The target was subunit 31 of the Mediator of RNA polymerase II transcription from Eremothecium gossypii. The site comprised a largely helical surface and an adjoining acidic loop, and the binder was an antibody Fv. All structures and binding outcomes described here were computed, and none was measured.

Target sequence: MSAKSSEPPFEPSSEGEQLPSRFEVELEFVQSLANIPYVTFLLTQHQIWQDPRFKAYLKYLEYWCEPPYTQFIVYPNCLFVLKLLNSFLDKAVENEDGILEGAEDLPKVIQMQGGEWMNQMVERWRG

Starting design: VH: QITLKESGPTLVKPTQTLTLTCTFSGFSISTGPRVASWIRQPPGKALEWLASILYNDEKDYNPSLKSRLTVTKDTSKNQVVLTMTNMDPVDTATYYCARAGLSYLDYWGQGTLVTVSS VL: DIQMTQSPSSLSTSVGDRVTITCRASQDIIVFLAWYQQKPGKAPKLLIYDAASLQSGVASRFSGSGSGTDFTFTISSLQPEDVATYFCQQGEDLPWTFGQGTKLEIK

A model of the two together, with the target as the first chain:
């Protein structure tokens, strides 16, 4: 996992047709967070969620929660999952077996509550 | 069955130091990841979180009271101790210990009323 | 600090009625909200954590919902033993903060 710039990309690249732009890569990844089985898999990968670079990358991706970037999101629950993961990873503590406390409950929380969070965010954006 | 019990003085004078002990039963404080929080409730007012201590001895304090608070644990006695310096009549409250989860408090002690007066 | 605004401050209703209490956070707390019941002279008891998860041993008539800044606690059919003060607590950021409570009475 390689996070690069702290500045959000503005537009999809028109160059490098064989390789996706940074904008396209980040958009695809952030939207993949709407896939609950994928998020569950990530939470079981000790080497990933313990990596401070991955944690920093998830926090960096929160720019998708702000206009104008929100307008490109097709799977709006991904933004709820992003915010939830960032908050959880800031709080979570490993038990002595190396398992993050509370991680097993996150898929259920995502399933049950993401829609309501997104509705409140949409209302705030409209002002 | 997990239980917590607060013990310590019920009357202190202004400027004195309060020391409260929380004794755990049915749960070992040597295991993680979280151990305890201290919370107080002035008569007729909202609860106020004071401090937390983790099994790995990491501590967090309410910033408004941090200079007056110390939390420690004694794993051999299965106890957590709160010390609060320079007590004042406004600190009169029921003091609770509770076991902390990630973002909530799942088991509470019965509480002990501490009155601060001359 | 995150301010927790709870309403109503008191409520009187009949056995069997549906009870709804709301809690609003001054900033996004995602799902990290708990609901407690406190009877006079007793310690608080955890009912709901993570906005909607029912604590073990808690009756199914209690439920919670919401995320973000707006949260709701519901008793589907009020029972006489539910006379208590109910309050919310956010666990997103330290210091953890509590609502002022809702005093529930039966008419």
């Amino acid at each position: 996992m390689s996070a690069k710039s702290s500045e959000p990309p503005f537009e999809p690249s028109s160059e490098g047709e064989q390789l996706p732009s940074r904008f396209e890569v980040e958009l695809e990844f952030v939207q993949s967070l709407a896939n609950i089985p994928y998020v569950t898999f990530l939470l079981t990968q000790h080497q990933i969620w313990q990596d401070p670079r991955f944690k920093a990358y998830l926090k960096y991706l929160e720019y998708w929660c702000e206009p104008p970037y929100t307008q490109f999101i097709v799977y709006p629950n991904c933004l709820f999952v992003l915010k939830l993961l960032n908050s959880f990873l800031d709080k979570a503590v490993e038990n002595e077996d190396g398992i993050l406390e509370g991680a097993e409950d996150l898929p259920k929380v995502i399933q049950m509550q993401g829609g309501e969070w997104m509705n409140q965010m949409v209302e705030r954006w409209r002002g | 069955q997990i239980t917590l019990k607060e013990s310590g003085p019920t009357l202190v004078k202004p400027t004195q130091t309060l020391t409260l002990t929380c004794t755990f039963s049915g749960f070992s404080i040597s295991t993680g990841p979280r151990v305890a929080s201290w919370i107080r409730q002035p008569p007729g007012k909202a609860l106020e979180w004071l401090a937390s201590i983790l099994y790995n001895d990491e501590k967090d304090y309410n910033p408004s009271l941090k200079s007056r608070l110390t939390v420690t644990k004694d794993t051999s006695k299965n106890q957590v101790v709160l010390t609060m310096t320079n007590m004042d009549p406004v600190d009169t409250a029921t003091y609770y210990c509770a076991r902390a989860g990630l973002s909530y408090l799942d088991y509470w002690g019965q509480g002990t009323l501490v009155t601060v007066s001359s | 600090d995150i301010q927790m605004t709870q309403s109503p401050s008191s409520l009187s209703t009949s056995v069997g009625d549906r009870v709804t209490i709301t809690c609003r956070a001054s900033q996004d707390i995602i799902v990290f909200l708990a609901w407690y019941q406190q009877k006079p002279g007793k310690a608080p008891k955890l009912l709901i954590y993570d906005a909607a998860s029912l604590q073990s041993g808690v009756a199914s008539r209690f439920s919670g919902s919401g995320s973000g800044t707006d949260f709701t606690f519901t008793i589907s059919s009020l029972q006489p033993e539910d006379v208590a003060t109910y309050f919310c607590q956010q666990g997103e950021d330290l210091p953890w903060t509590f609502g002022q409570g809702t005093k529930l009475e039966i008419k």

Numbering runs sequentially along each chain. Binder residues are marked heavy or light, and unmarked residues belong to the target. Initially, light Ile30, light Val31 and light Phe32 of CDR-L1 covered a hydrophobic helical patch around Phe80, Leu84 and Val109, while light Glu92 formed a salt bridge with Lys91. The heavy chain met Phe88, Lys91 and the loop running from Val93 to Gly102. Each variant was built on, and compared with, the best design so far, termed the reference.

With heavy Thr31 to Ser and light Ala52 to Leu in place, the binder was predicted to roughly match the reference, and the pair was set aside. In CDR-L2, light Leu52 packed against Met112 and Gln113, which alanine had scarcely reached, while heavy Ser31 only grazed Glu96. Light Ser67 lost contacts with Gln113 and Trp117, possibly offsetting the new packing.

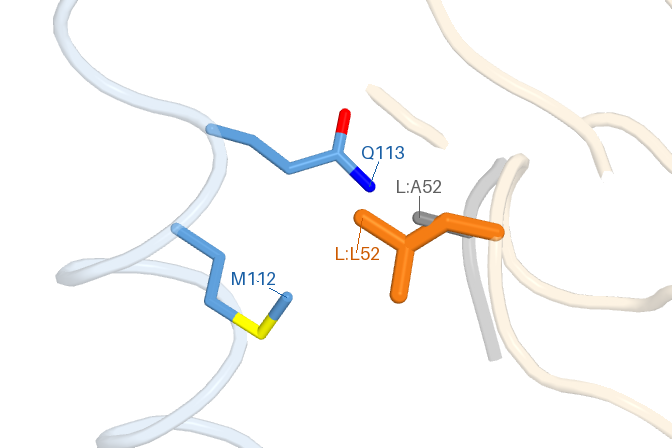
Light Ala52 to Leu beside Met112 and Gln113, with the old side chain in gray, the new one in orange and target residues in blue. Dashes in these pictures mark polar contacts in a single prediction; some don't hold up in repeat predictions, and the text doesn't count them.

The variant combining heavy Leu102 to Val with light Ala52 to Leu was predicted to bind slightly more tightly and became the reference. In CDR-H3, the smaller valine preserved packing against Phe88 and Lys91. Light Leu52 reached Val109, Met112 and Gln113, and light Tyr49 gained a hydrogen bond to Asp105. Fuller coverage of this helix may have helped, although neither substitution was tested alone.

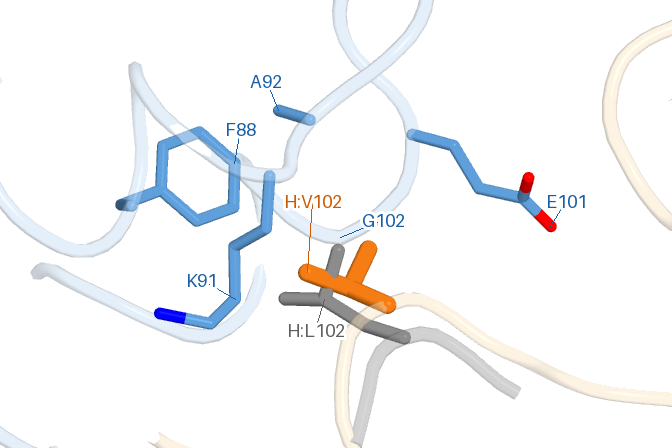
Heavy Leu102 to Val, shown with Phe88, Lys91 and Ala92.

Heavy Ile29 to Ser, heavy Val35 to Ile, heavy Leu54 to Lys and light Leu94 to Thr together brought a gain in predicted binding, and all were carried forward. None of the old side chains had made steady target contact. Heavy Ser29 in CDR-H1 now hydrogen-bonded to Glu96, a pairing that suits a small hydroxyl, and heavy Ile35 and heavy Lys54 packed against Val93. Heavy Tyr55 joined them as heavy Pro33 lost that contact. Light Thr94 remained unengaged, so the gain probably arose at the target loop.

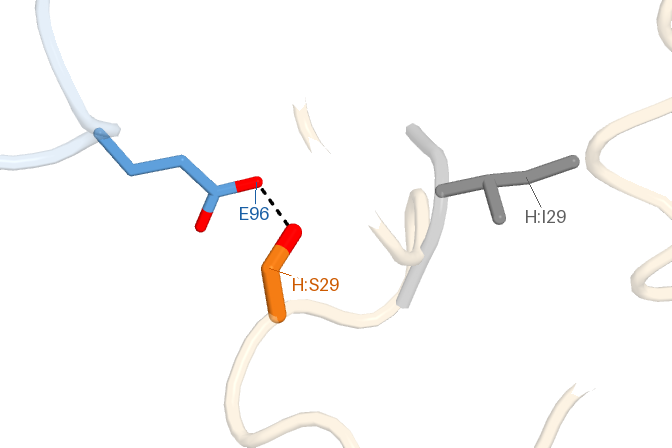
Heavy Ile29 to Ser near Glu96, with the old binder superimposed on the new pose.

With heavy Thr31 to Ser and heavy Gly101 to Tyr, the binder slightly outperformed the reference in the predictions and replaced it. Where glycine had offered no side chain, heavy Tyr101 in CDR-H3 lay against Glu101 and Gly102 and hydrogen-bonded to Glu104 and the Gly102 backbone. Heavy position 31 made no steady contact in either form, leaving tyrosine the likelier contributor. Heavy Val102 lost packing against Phe88 and Ala92, which may have limited the benefit.

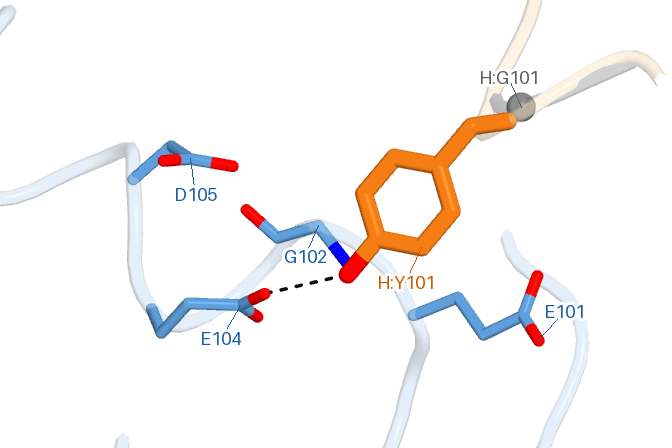
Heavy Gly101 to Tyr among Glu101, Gly102, Glu104 and Asp105.

The variant carrying light Val31 to Phe and light Leu52 to Ile was predicted to bind about as tightly as the reference, which was retained. Light Phe31 kept Val109 but exchanged Phe80 and Gln113 for Leu84, and light Ile52 covered Met112 and Gln113 as leucine had. Both positions appeared to tolerate some variation in hydrophobic shape.

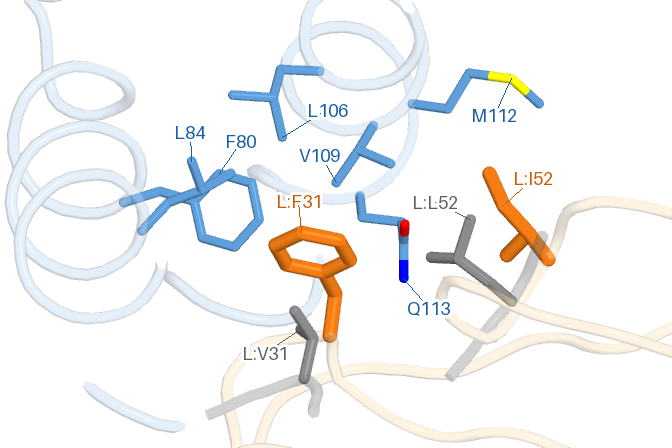
Light Val31 to Phe and light Leu52 to Ile, with Phe80, Leu84, Val109, Met112 and Gln113.

For heavy Arg34 to Asn, heavy Tyr101 to Leu, light Ile30 to Leu and light Glu92 to Ser, the computed consequence was a large loss of binding. Light Ser92 in CDR-L3 kept the backbone hydrogen bond to Lys91 but gave up the salt bridge and the bond to Ser87. Heavy Leu101 lacked the tyrosine's hydrogen bonds, and light Leu30 lost Phe80 and Leu84, although heavy Asn34 still engaged the loop. The cost could therefore have been spread across polar and hydrophobic contacts.

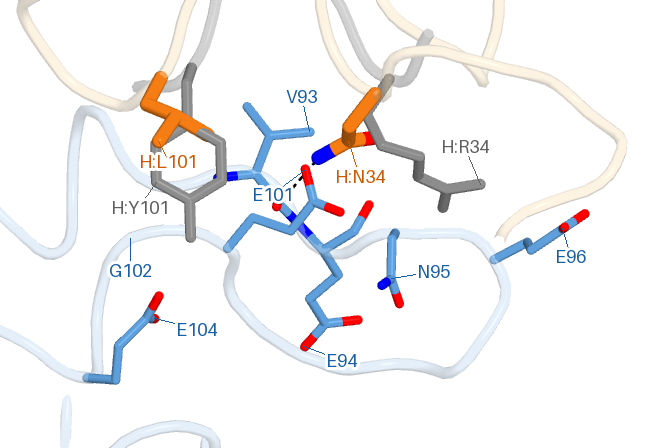
Heavy Arg34 to Asn and heavy Tyr101 to Leu, with Val93 through Glu96, Glu101, Gly102 and Glu104.

With heavy Ser28 to Lys, heavy Ile35 to Trp, light Val31 to Met and light Phe32 to Tyr, the binder fell far below the reference in predicted binding. Heavy Trp35 only brushed Val93, suggesting that its bulk fitted poorly where isoleucine had packed, and heavy Lys28 found no steady partner. Light Tyr32 traded packing against Leu84, Phe88 and Lys91 for hydrogen bonds to the helix backbone, perhaps a poor exchange on a largely nonpolar surface. Light Met31 kept the valine's contacts and added Leu84.

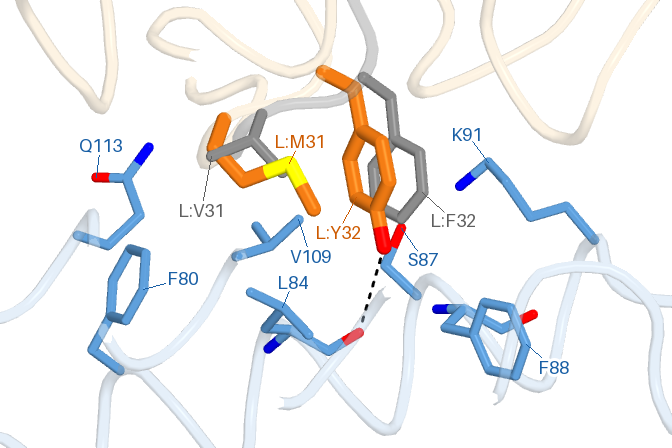
Light Val31 to Met and light Phe32 to Tyr, with Phe80, Leu84, Phe88, Lys91 and Val109.

The modelled complex of the variant with heavy Ser30 to Tyr and light Ile30 to Val was about as tight as that of the reference, which again stood. Heavy Tyr30 added packing against Asn95 and Glu96, whereas the shorter light Val30 held Phe80 and Leu84 but lost Lys83. These changes may have cancelled, or each may have mattered little.

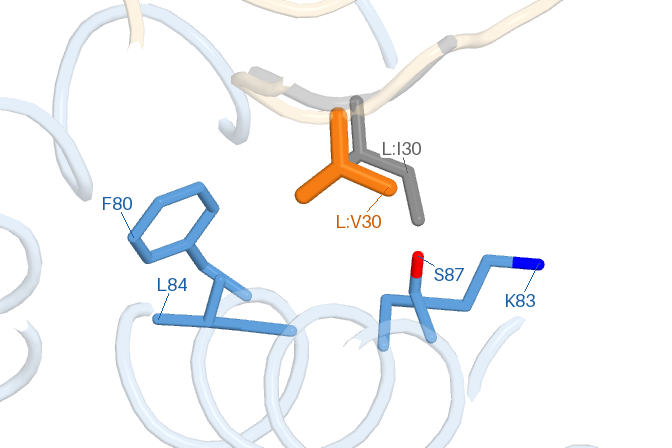
Light Ile30 to Val beside Phe80, Lys83, Leu84 and Ser87.

Heavy Tyr101 to Lys together with light Ser53 to Ile produced a slight predicted loss. Heavy Lys101 formed a salt bridge with Glu101 but relinquished the hydrogen bonds to Gly102 and Glu104, while light Ile53 added packing against Lys108 and Val109. Complementary charge and extra packing apparently did not quite replace what tyrosine had supplied.

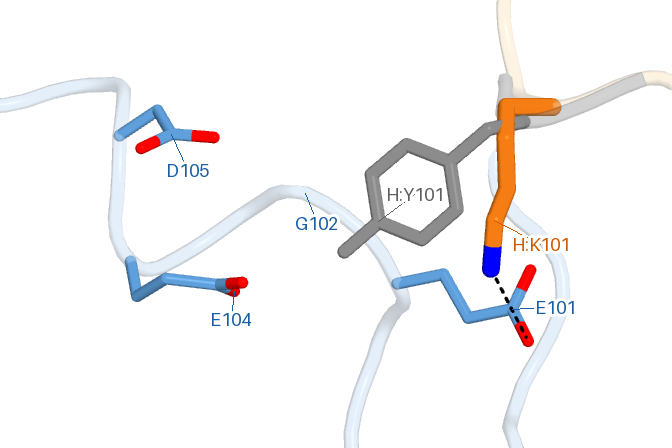
Heavy Tyr101 to Lys, shown with Glu101, Gly102, Glu104 and Asp105.

With light Phe32 to Glu and light Leu52 to Asn in place, the binder was predicted to underperform the reference. The phenylalanine ring had rested against Leu84, Ser87, Phe88 and Lys91, but glutamate made only a salt bridge to Lys91. Light Asn52 hydrogen-bonded to Gln113 and lost Met112. Both substitutions exchanged nonpolar packing for polar interactions, which probably repaid too little of the cost of shedding water.

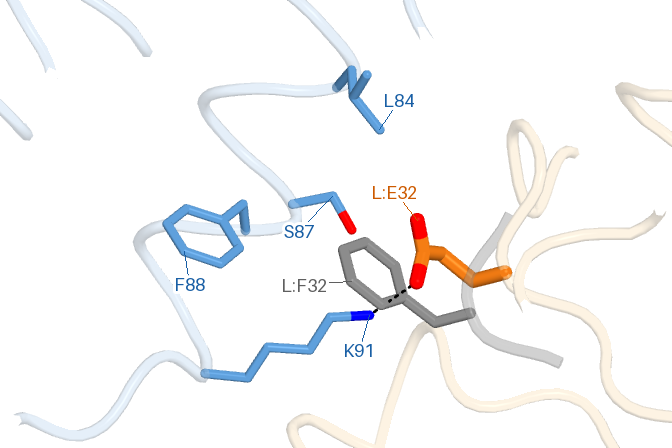
Light Phe32 to Glu beside Leu84, Ser87, Phe88 and Lys91.

The variant bearing heavy Arg34 to Tyr and light Glu92 to Tyr was predicted to bind far less tightly. In the reference, heavy Arg34 had packed against Val93 and Glu101 and bonded to the Glu94 backbone, while light Glu92 had held Ser87 and Lys91. The variant could not be placed reliably on the target, so its contacts could not explain the result.

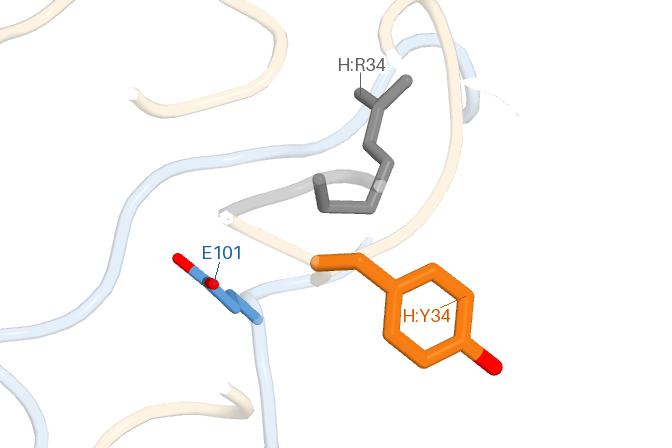
Heavy Arg34 to Tyr, shown with Glu101 and with the old binder superimposed on the new pose.

The computed effect of heavy Ser30 to Asn, heavy Arg34 to Asn, heavy Tyr55 to Lys and heavy Arg99 to Tyr was a large loss. Heavy Asn30 lost the backbone hydrogen bond to Glu96, and heavy Lys55 in CDR-H2 left Val93 for a salt bridge with Glu96. Heavy Tyr99 made no steady contact, and the unchanged heavy Tyr101 lost its hold on Gly102. Because heavy Asn34 still packed against Val93 and Glu101, the contacts explained the size of the decline only in part.

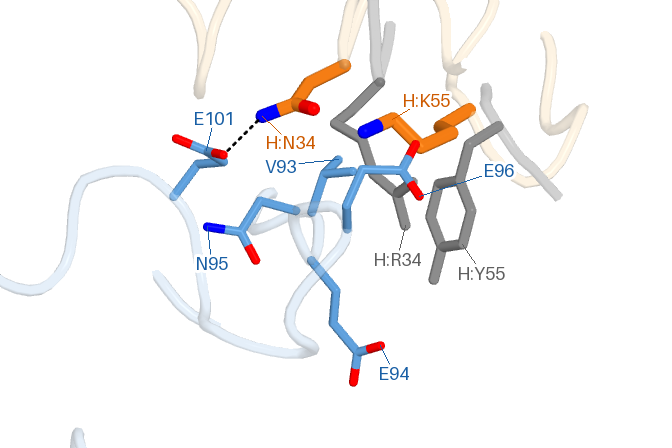
Heavy Arg34 to Asn and heavy Tyr55 to Lys, with Val93 through Glu96 and Glu101.

With heavy Ser29 to Val and light Leu52 to Ala, predicted binding fell below that of the reference. Heavy Val29, lacking a hydroxyl, no longer engaged Glu96, and light Ala52 hardly reached Met112 and Gln113. New polar contacts elsewhere, including a bond from heavy Ser31 to Glu96, seemingly failed to compensate.

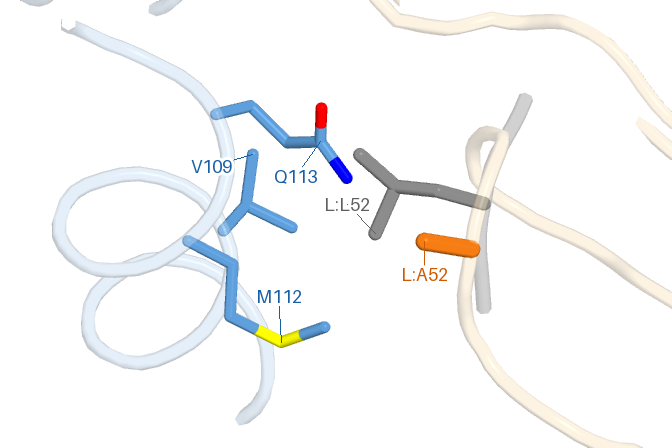
Light Leu52 to Ala beside Val109, Met112 and Gln113.

The variant with heavy Ile35 to Met, heavy Tyr101 to Arg, light Leu52 to Tyr and light Ser53 to Tyr formed a weaker modelled complex than the reference. Heavy Met35 and heavy Lys54 no longer packed against Val93, and heavy Arg101 replaced the tyrosine's contacts with a salt bridge to Glu101. Light Tyr52 bonded to Gln113 and light Tyr53 spread across Asp105, Lys108 and Val109, but these additions apparently did not outweigh the losses along the loop.

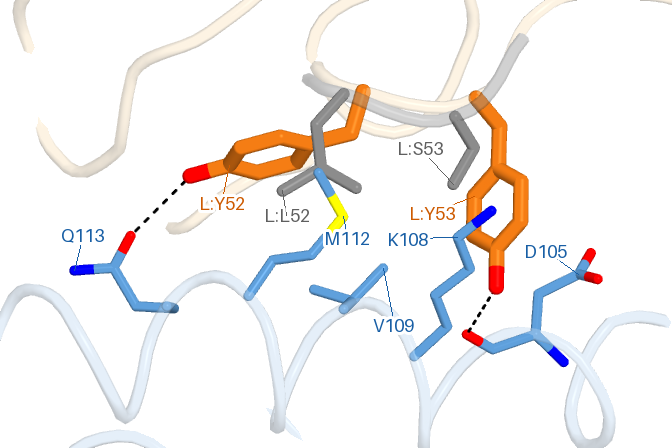
Light Leu52 to Tyr and light Ser53 to Tyr, with Asp105, Lys108, Val109, Met112 and Gln113.

The best design overall was thus the fourth variant, which was predicted to bind far better than the start and had a confidently modelled interface. Its heavy chain carried Ile29 to Ser, Thr31 to Ser, Val35 to Ile, Leu54 to Lys, Gly101 to Tyr and Leu102 to Val, and its light chain carried Ala52 to Leu and Leu94 to Thr.

Final design: VH: QITLKESGPTLVKPTQTLTLTCTFSGFSSSSGPRIASWIRQPPGKALEWLASIKYNDEKDYNPSLKSRLTVTKDTSKNQVVLTMTNMDPVDTATYYCARAYVSYLDYWGQGTLVTVSS VL: DIQMTQSPSSLSTSVGDRVTITCRASQDIIVFLAWYQQKPGKAPKLLIYDALSLQSGVASRFSGSGSGTDFTFTISSLQPEDVATYFCQQGEDTPWTFGQGTKLEIK

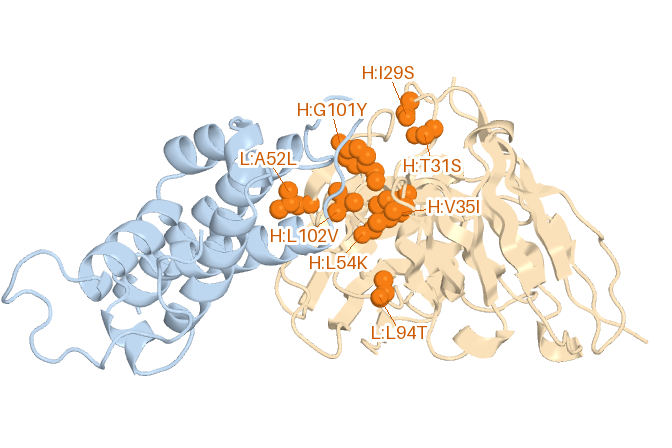
The whole final complex, with the target in pale blue, the binder in pale orange and side chains that differ from the start as orange spheres.

Because substitutions were always made in groups, the preferences of single positions remained inferences. Against the helices, the predictions favored hydrophobic side chains: Ile or Val at light 30, Val or Phe at light 31, Phe at light 32 and Leu or Ile at light 52, alongside light Glu92 paired with Lys91. Along the loop, they favored a small hydrogen-bond donor at heavy 29 for Glu96, packing around Val93 by heavy Ile35, heavy Lys54 and heavy Tyr55, and a tyrosine at heavy 101 able both to pack and to hydrogen-bond. They argued against replacing heavy Arg34 or light Glu92, adding polarity at light 32, or placing longer side chains at heavy 35. Although the loop was acidic, the predictions did not favor new salt bridges obtained at the expense of existing packing and hydrogen bonds.